How do you bind a surface that mixes positive and negative charge at close quarters? The site here, on a WYL domain-containing protein from Rossellomorea marisflavi, sets arginines and lysines beside acidic residues and small polar side chains. Burying any of these groups costs it the water around it, so a binder has to offer something in return.

The target sequence: MKLIALSQNEGIKIDIIYFDGESFTKRKILVHHFTEQTVDAYCYLRKAPRTFKTDGILAVSLDSHSLEERSG

The starting binder, an antibody Fv: VH: QVQLVQSGAELKKPGSSVKVSCKASGYTFTDRDINWVKQAPGQGLEWIGRIDPHWLVAHYNQDFKDKATLTVDKSTNTAYMELSSLRSEDTAVYYCARGNDQALRDWGQGTLVTVSS VL: DIQMTQSPSTLSASVGDRVTITCKASENVDDYLSWYQQKPGKAPKLLIYGASNLKTGVPSRFSGSGSGTDFTLTISSLQPDDFATYYCGQDYGDPPTFGQGTKVEVK

Folding the sequences together gives this model.
Amino acid sequence: MKLIALSQNEGIKIDIIYFDGESFTKRKILVHHFTEQTVDAYCYLRKAPRTFKTDGILAVSLDSHSLEERSG
Amino acid sequence: QVQLVQSGAELKKPGSSVKVSCKASGYTFTDRDINWVKQAPGQGLEWIGRIDPHWLVAHYNQDFKDKATLTVDKSTNTAYMELSSLRSEDTAVYYCARGNDQALRDWGQGTLVTVSS
Amino acid sequence: DIQMTQSPSTLSASVGDRVTITCKASENVDDYLSWYQQKPGKAPKLLIYGASNLKTGVPSRFSGSGSGTDFTLTISSLQPDDFATYYCGQDYGDPPTFGQGTKVEVK
Repeated sequence: MKLIALSQNEGIKIDIIYFDGESFTKRKILVHHFTEQTVDAYCYLRKAPRTFKTDGILAVSLDSHSLEERSG
Repeated sequence: QVQLVQSGAELKKPGSSVKVSCKASGYTFTDRDINWVKQAPGQGLEWIGRIDPHWLVAHYNQDFKDKATLTVDKSTNTAYMELSSLRSEDTAVYYCARGNDQALRDWGQGTLVTVSS
Repeated sequence: DIQMTQSPSTLSASVGDRVTITCKASENVDDYLSWYQQKPGKAPKLLIYGASNLKTGVPSRFSGSGSGTDFTLTISSLQPDDFATYYCGQDYGDPPTFGQGTKVEVK
């Protein structure tokens, strides 16, 4: 949750591992807003907004490209 | 059980349009995109586009941008694809498929659209 | 567009044979590679997703491998039900694209 809030508040891209009930995917996202139940984000894989269920987000990490952008 | 049931075969004249339906059941309709795929006779598969029933956003293969229009009706859990200005090369089987941004996991039975001059 | 090239286009085989089909992408697709089976008059059916993950209910004689640009579908011991056309498909690039298909037919 802390990295999700960082993405929303600081405009930082993050990586997630998402389980949709059937399979796992890795997504690069920029969080627009979130609740206890959902995360609404821009998904760079799909180049579109997506709604992720919070309980399906199994891992969150900083995107290495986001760190490079900050150093620039 | 996820099911996608498509409307029946269509025989159309050139220049007309057709609207194919895809009724979904067995899952929460707004949780997954509906994708559309063309298979011309004896040919492979070609992705037409997808529509997100939650955000009501469609994304098209550029080759179909001026041919296909994707819509949904949330109240009936039904996706639609309309093909306009039909030509003989639009003759194909058209599939709807439920995707999860990784794979097209569940497919409708297909709808044959035949365009004859 | 990312081009997907399957080899061979047609494969003649007997029940019990080990069958290998390859799929090559013109650019990196990571592991966003799926395999589909299609029989005449029927819709495609998902077999493998994420390059190597078997969809629930698919027989274990099917397996997938590879990442990046080079992918393989293997049927360890061909069964009568496996005579069909197989397609790879990528959903990494825009648009999603499919290979041209591999027809597996009776020798």

H: and L: mark the binder's heavy and light chains, each numbered sequentially, and unprefixed residues belong to the target. Each step alters the parent, the best design so far. All structures are computed, and every effect on binding is a model's judgement of the interface rather than a measurement.

## Step 1: CDR-L3

What do L:D94N and L:P96L do together?

Prediction: The modelled interaction gets stronger, and both changes are kept. Neither position holds a lasting contact with the target, before or after. Elsewhere, H:R50 loses a hydrogen bond to the R46 backbone but also leaves the like-charged target R50. Reduced repulsion may help, though neither change can be credited alone.

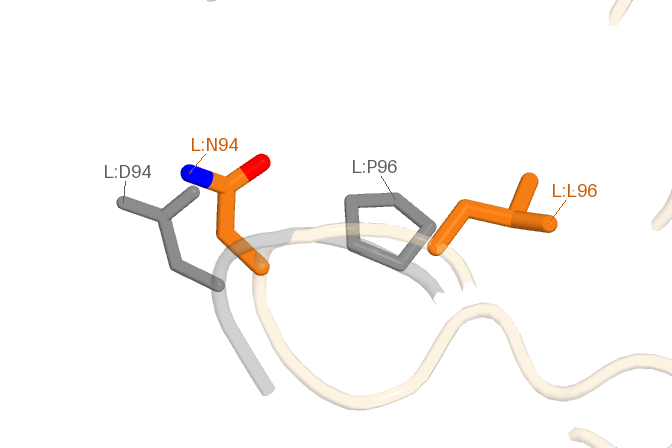
L:D94N and L:P96L, old side chains gray and new ones orange, with no target residue (blue in the close-ups) near enough to draw. Dashes in these pictures mark polar contacts in a single prediction; a bond that most other predictions lack is treated as absent in the text.

## Step 2: CDR-H2 and the light framework

How does H:D52E fare alongside L:Y49M?

Prediction: The modelled interaction becomes much weaker. In the parent, H:D52 forms a salt bridge with target R50, and L:Y49 rests against S23. The variant cannot be placed reliably on the target, so its contacts offer no explanation.

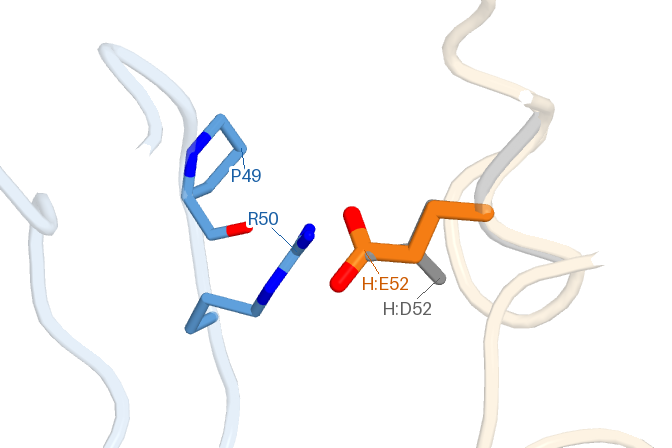
H:D52E near P49 and R50, with the variant superimposed on the parent's pose.

## Step 3: An aromatic in CDR-H1

What happens with H:D31Y?

Prediction: The modelled interaction weakens. The aspartate's salt bridge to K53 gives way to a tyrosine lying against the lysine. Although H:N100 gains a backbone hydrogen bond to R27, the result suggests that K53 is better met by a charge than a ring.

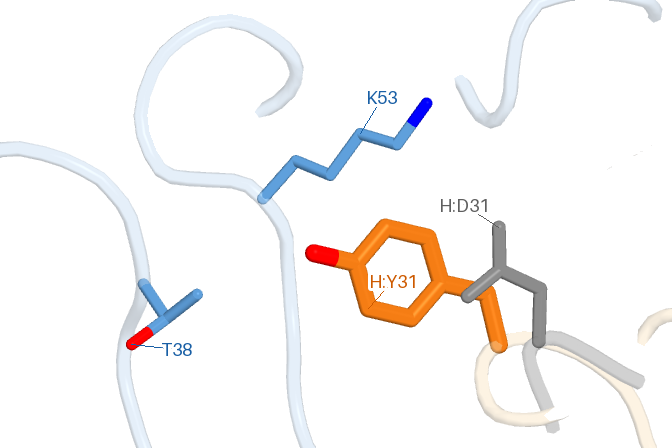
H:D31Y with target T38 and K53.

## Step 4: CDR-H1 and CDR-H2

What comes of pairing H:D33E with H:W55I?

Prediction: The pair makes the modelled interaction far weaker. The longer acid switches its salt bridge from target R50 to R46. Tryptophan covered D40, P49 and R50 and hydrogen-bonded to T51, whereas isoleucine only grazes D40 and T51. H:D52 loses its salt bridge too, so the whole patch appears disturbed.

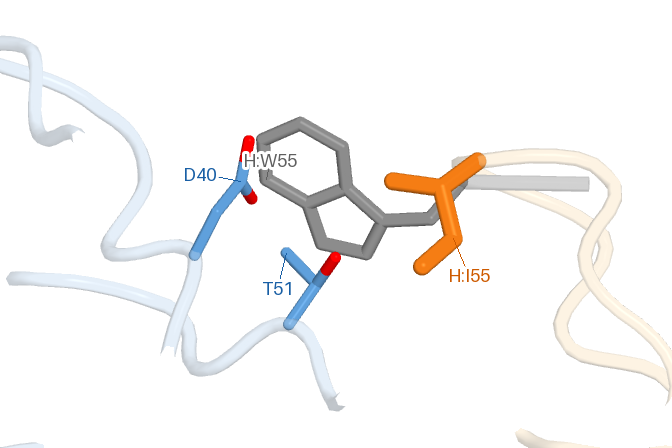
H:W55I near D40 and T51, with the parent superimposed on the new pose.

## Step 5: Neutral polar side chains

How do H:D31N and L:Y49S affect the interface?

Prediction: The modelled interaction gets weaker. Asparagine keeps the aspartate's shape but lacks its charge, and the K53 salt bridge fades to a marginal contact. Serine hardly reaches S23, where the tyrosine used to rest. Either loss could be responsible.

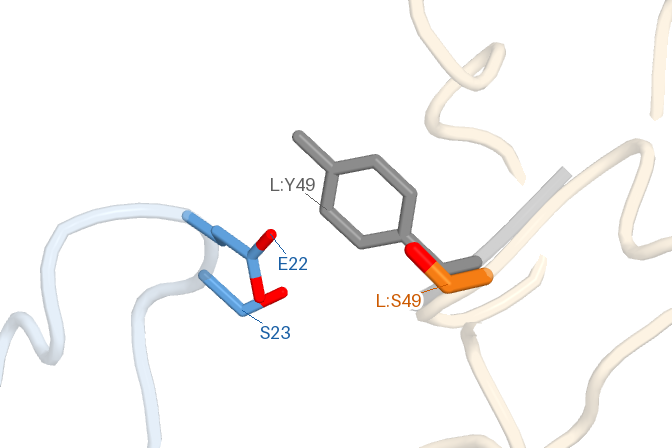
L:Y49S beside target E22 and S23.

## Step 6: CDR-H3

What follows from H:Q102E with H:R105K?

Prediction: A much weaker modelled interaction. The parent's glutamine hydrogen-bonds to S23 and the F24 backbone and lies against T25, while its arginine pairs with E22. No dependable pose emerges for the variant. Glutamate cannot donate hydrogen bonds as an amide does, but that explanation remains a guess.

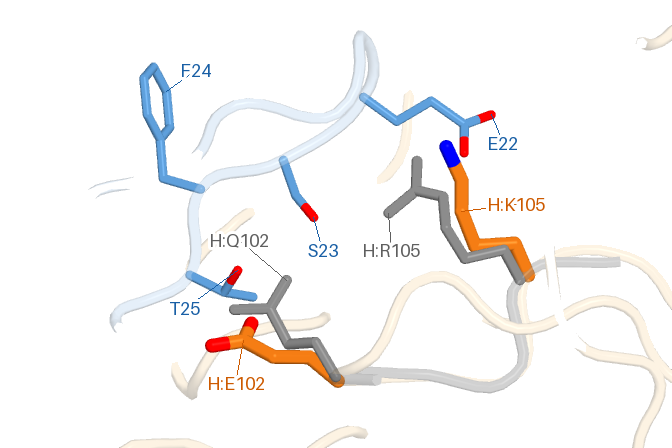
H:Q102E and H:R105K near E22, S23, F24 and T25, with the variant superimposed on the parent's pose.

## Step 7: A proline in CDR-L3

What does L:P95T do?

Prediction: The modelled interaction strengthens, and this design becomes the parent. Neither proline nor threonine keeps a contact with the target. However, L:Y92 now meets L45, and L:G93 and H:D101 gain backbone hydrogen bonds to R46. Removing proline's constraint may let the loop settle against this part of the site.

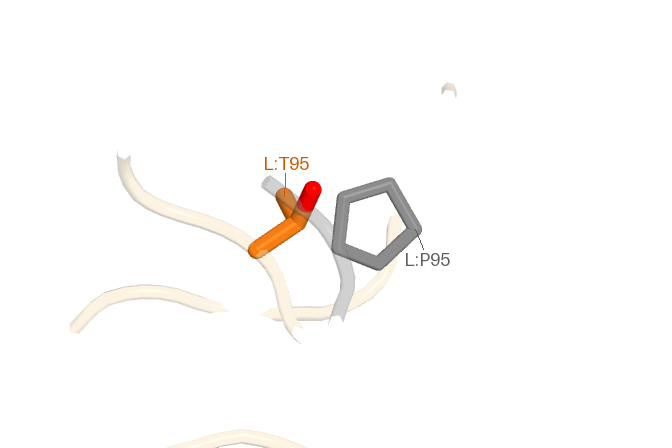
L:P95T, with no target residue close enough to draw.

## Step 8: Tyrosine in CDR-H3

How does the interface respond to H:D101Y?

Prediction: The modelled interaction is weaker. Aspartate formed salt bridges with R27, R46 and R50. Tyrosine fits against T25, R27, L45 and R46, hydrogen-bonding to R27 and the R46 backbone, but these contacts apparently cannot replace a negative charge among arginines.

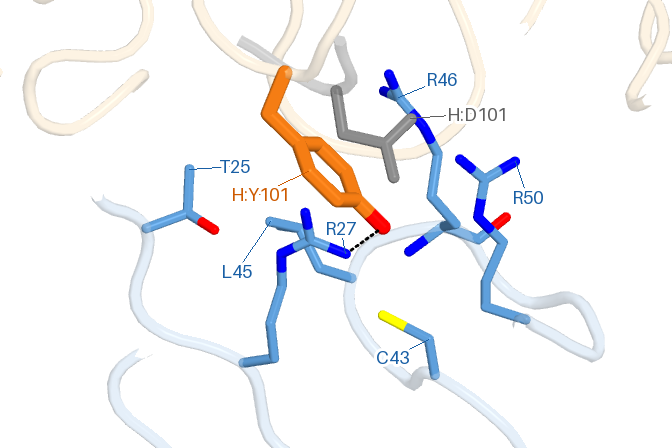
H:D101Y among T25, R27, L45, R46 and R50.

## Step 9: Phenylalanine and glycine

What about H:D101F combined with H:R105G?

Prediction: The modelled interaction weakens sharply. Phenylalanine contacts Y18, D20, T25, R27 and F52, but the aspartate's salt bridges are gone. Glycine gives up the pairing with E22, and H:Q102 loses its hold on S23 and T25. Removing charge partners from both the basic and acidic patches probably outweighs the new packing.

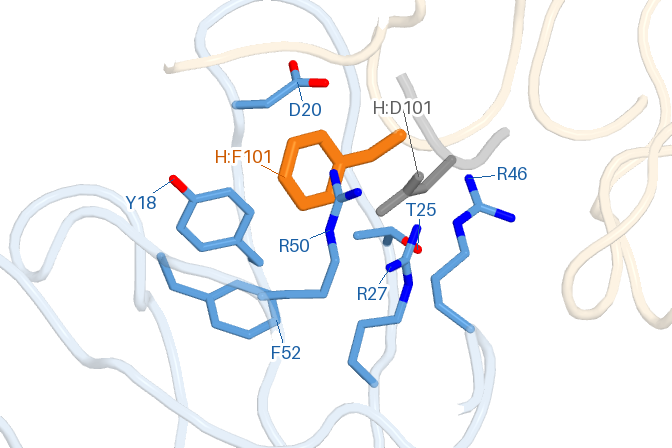
H:D101F with target Y18, D20, T25, R27, R46, R50 and F52.

## Step 10: Aromatics in CDR-H2

Where do H:R50W and H:W55F lead?

Prediction: To a far weaker modelled interaction. The new tryptophan touches A48 and removes a positive charge near R46. Phenylalanine still covers P49 and target R50, but loses D40 and, having no indole NH, the hydrogen bond to T51. As in step 4, replacing H:W55 may be costly, though it is not isolated here.

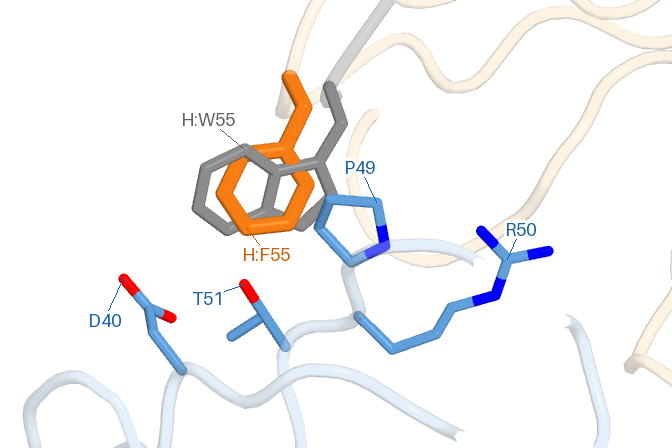
H:W55F against target D40, P49, R50 and T51.

## Step 11: Serine and asparagine

What is the effect of H:D52S plus H:D101N?

Prediction: The modelled interaction drops steeply in strength. Serine scarcely reaches target R50, the old aspartate's partner. Asparagine hydrogen-bonds to D20 and R27 but cannot form the salt bridges H:D101 made. Neutral hydrogen bonding seems a poor substitute for charge beside these arginines.

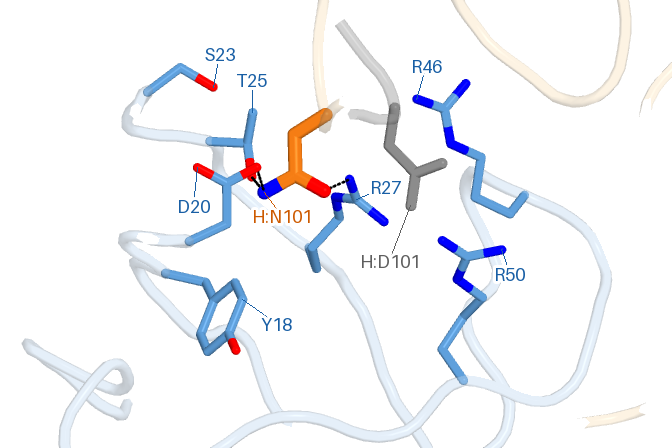
H:D101N amid Y18, D20, S23, T25, R27, R46 and R50.

## Step 12: Histidine in CDR-H3

How does H:N100H fare?

Prediction: It weakens the modelled interaction. Asparagine hydrogen-bonded to D20 and S23, whereas histidine simply leans on D20 and E22. H:R32 loses its salt bridges to both acids, and H:R98 its bridge to E22, suggesting that the bulkier ring unsettles its neighbours.

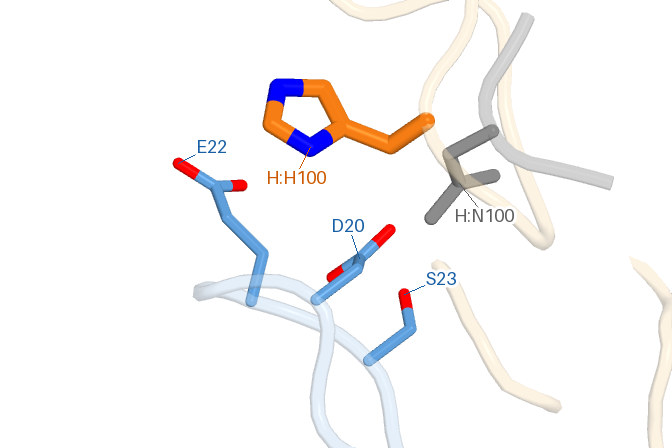
H:N100H beside D20, E22 and S23.

## Step 13: Facing the target strand

What does H:Q102Y bring?

Prediction: The modelled interaction gets much weaker. Tyrosine keeps the T25 contact and the hydrogen bond to the F24 backbone, but touches S23 without hydrogen-bonding to it. The H:N100 bond to D20 and the H:D101 bridge to target R50 also disappear, so the ring may displace the loop.

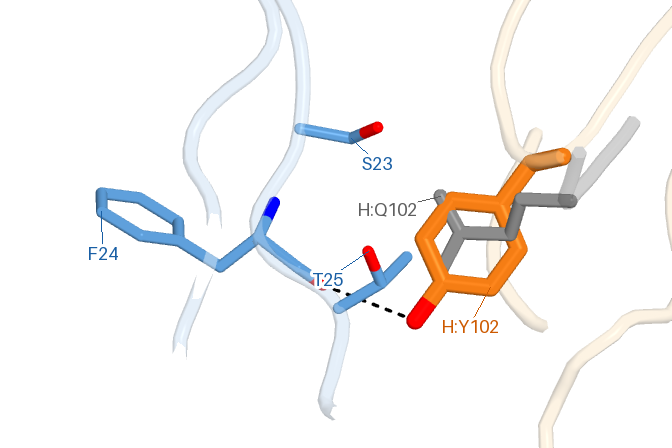
H:Q102Y along S23, F24 and T25.

## Step 14: Glycine and proline

What happens when H:H54G accompanies L:L96P?

Prediction: The modelled interaction loses strength. Glycine gives up the histidine's hydrogen bond to T51. The restored proline, like the leucine, makes no lasting target contact, but H:R50 again sits near target R50 and H:D101 loses its backbone bond to R46. Both changes could contribute.

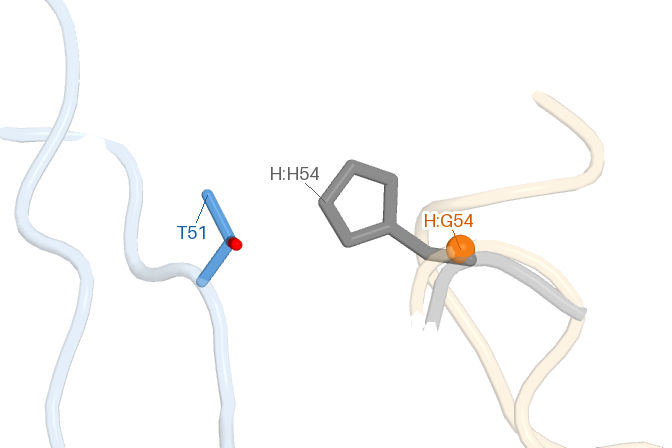
H:H54G next to target T51.

## Step 15: A charge reversal

How does H:D101K play out?

Prediction: The modelled interaction is far weaker. Lysine lies against R27, L45 and R46, replacing the aspartate's salt bridges with a positive charge close to R46. Lost attraction plus added repulsion would explain the large effect.

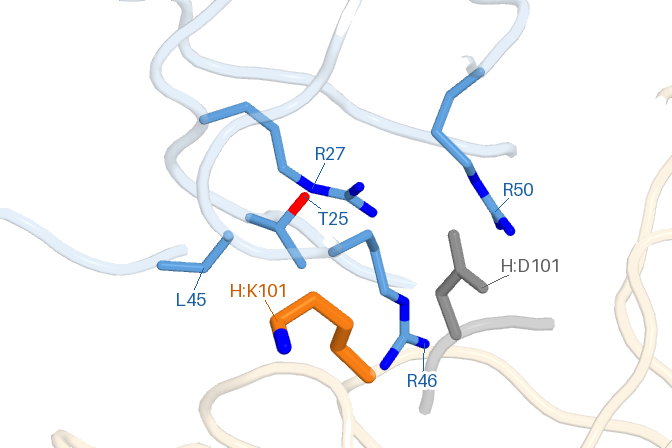
H:D101K among T25, R27, L45, R46 and R50.

## Step 16: CDR-H1 and CDR-L3

What do H:R32I and L:D91E do as a pair?

Prediction: They greatly weaken the modelled interaction. Arginine paired with D20 and E22 and hydrogen-bonded to the D20 backbone, while isoleucine only brushes D20. L:E91 keeps its charge yet loses the aspartate's bridge to R46, hinting that reach matters too. Their separate costs are unknown.

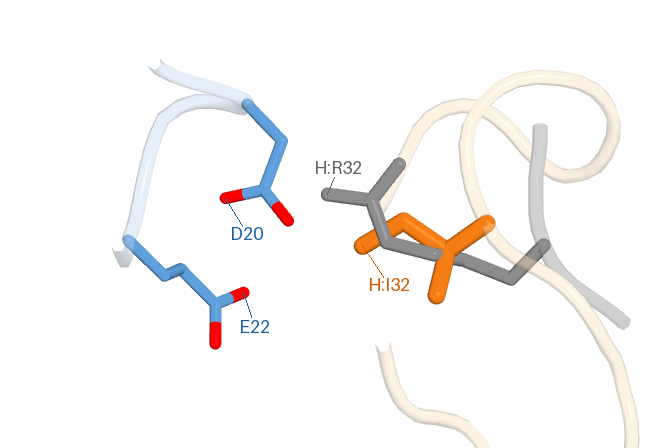
H:R32I near D20 and E22.

## Step 17: CDR-H3 and CDR-L1

What results from H:D101E with L:Y32W?

Prediction: The modelled interaction gets stronger, and both changes are kept. Glutamate retains salt bridges to R27 and R50, loses the one to R46, and gains a backbone hydrogen bond to D20 despite their like charges. Tryptophan gives up the tyrosine's bond to the K26 backbone but spreads from L45 across T25 and R27. Preserved charge and broader packing plausibly help, though neither change is tested alone.

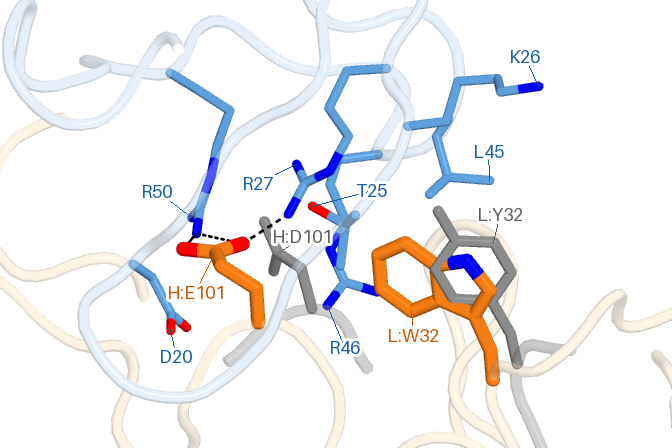
H:D101E and L:Y32W with D20, T25, K26, R27, L45, R46 and R50.

## What this target wants

The best design carries L:D94N, L:P96L, L:P95T, H:D101E and L:Y32W. Its modelled interaction is far stronger than the starting design's, and its interface is predicted with confidence.

Its sequence: VH: QVQLVQSGAELKKPGSSVKVSCKASGYTFTDRDINWVKQAPGQGLEWIGRIDPHWLVAHYNQDFKDKATLTVDKSTNTAYMELSSLRSEDTAVYYCARGNEQALRDWGQGTLVTVSS VL: DIQMTQSPSTLSASVGDRVTITCKASENVDDWLSWYQQKPGKAPKLLIYGASNLKTGVPSRFSGSGSGTDFTLTISSLQPDDFATYYCGQDYGNTLTFGQGTKVEVK

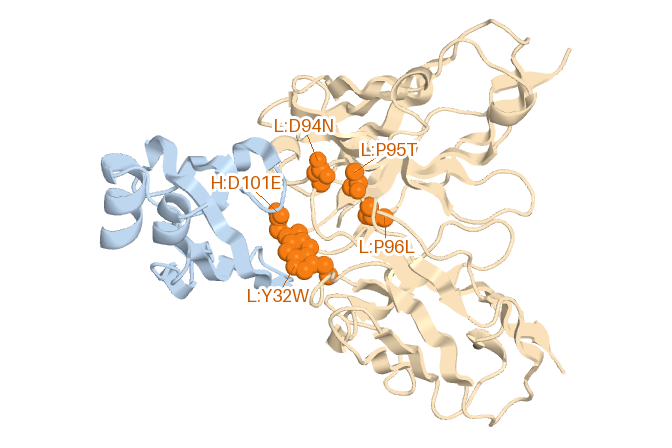
The final complex, with the target pale blue, the binder pale orange and changed side chains as orange spheres.

Above all, the predictions favor acids facing the basic residues: aspartate or glutamate at H:101 among the arginines, and aspartate at H:31 for K53. The best design also retains H:D33 and H:D52 for target R50, and L:D91 for R46.

Around D20, E22, S23 and T25, they favor amides at H:100 and H:102. Evidence from paired changes also supports H:R32 and H:R105 there, L:Y49 against S23, H:H54 and H:W55 near T51, and L:W32 across T25, R27 and L45. Non-proline residues at L:95 and probably L:96 seem to help indirectly.

The predictions disfavor neutral or positive side chains at H:101, a ring at H:31, and bulky replacements for the CDR-H3 amides. Even swaps that preserve charge need checking, because a longer side chain can miss its partner.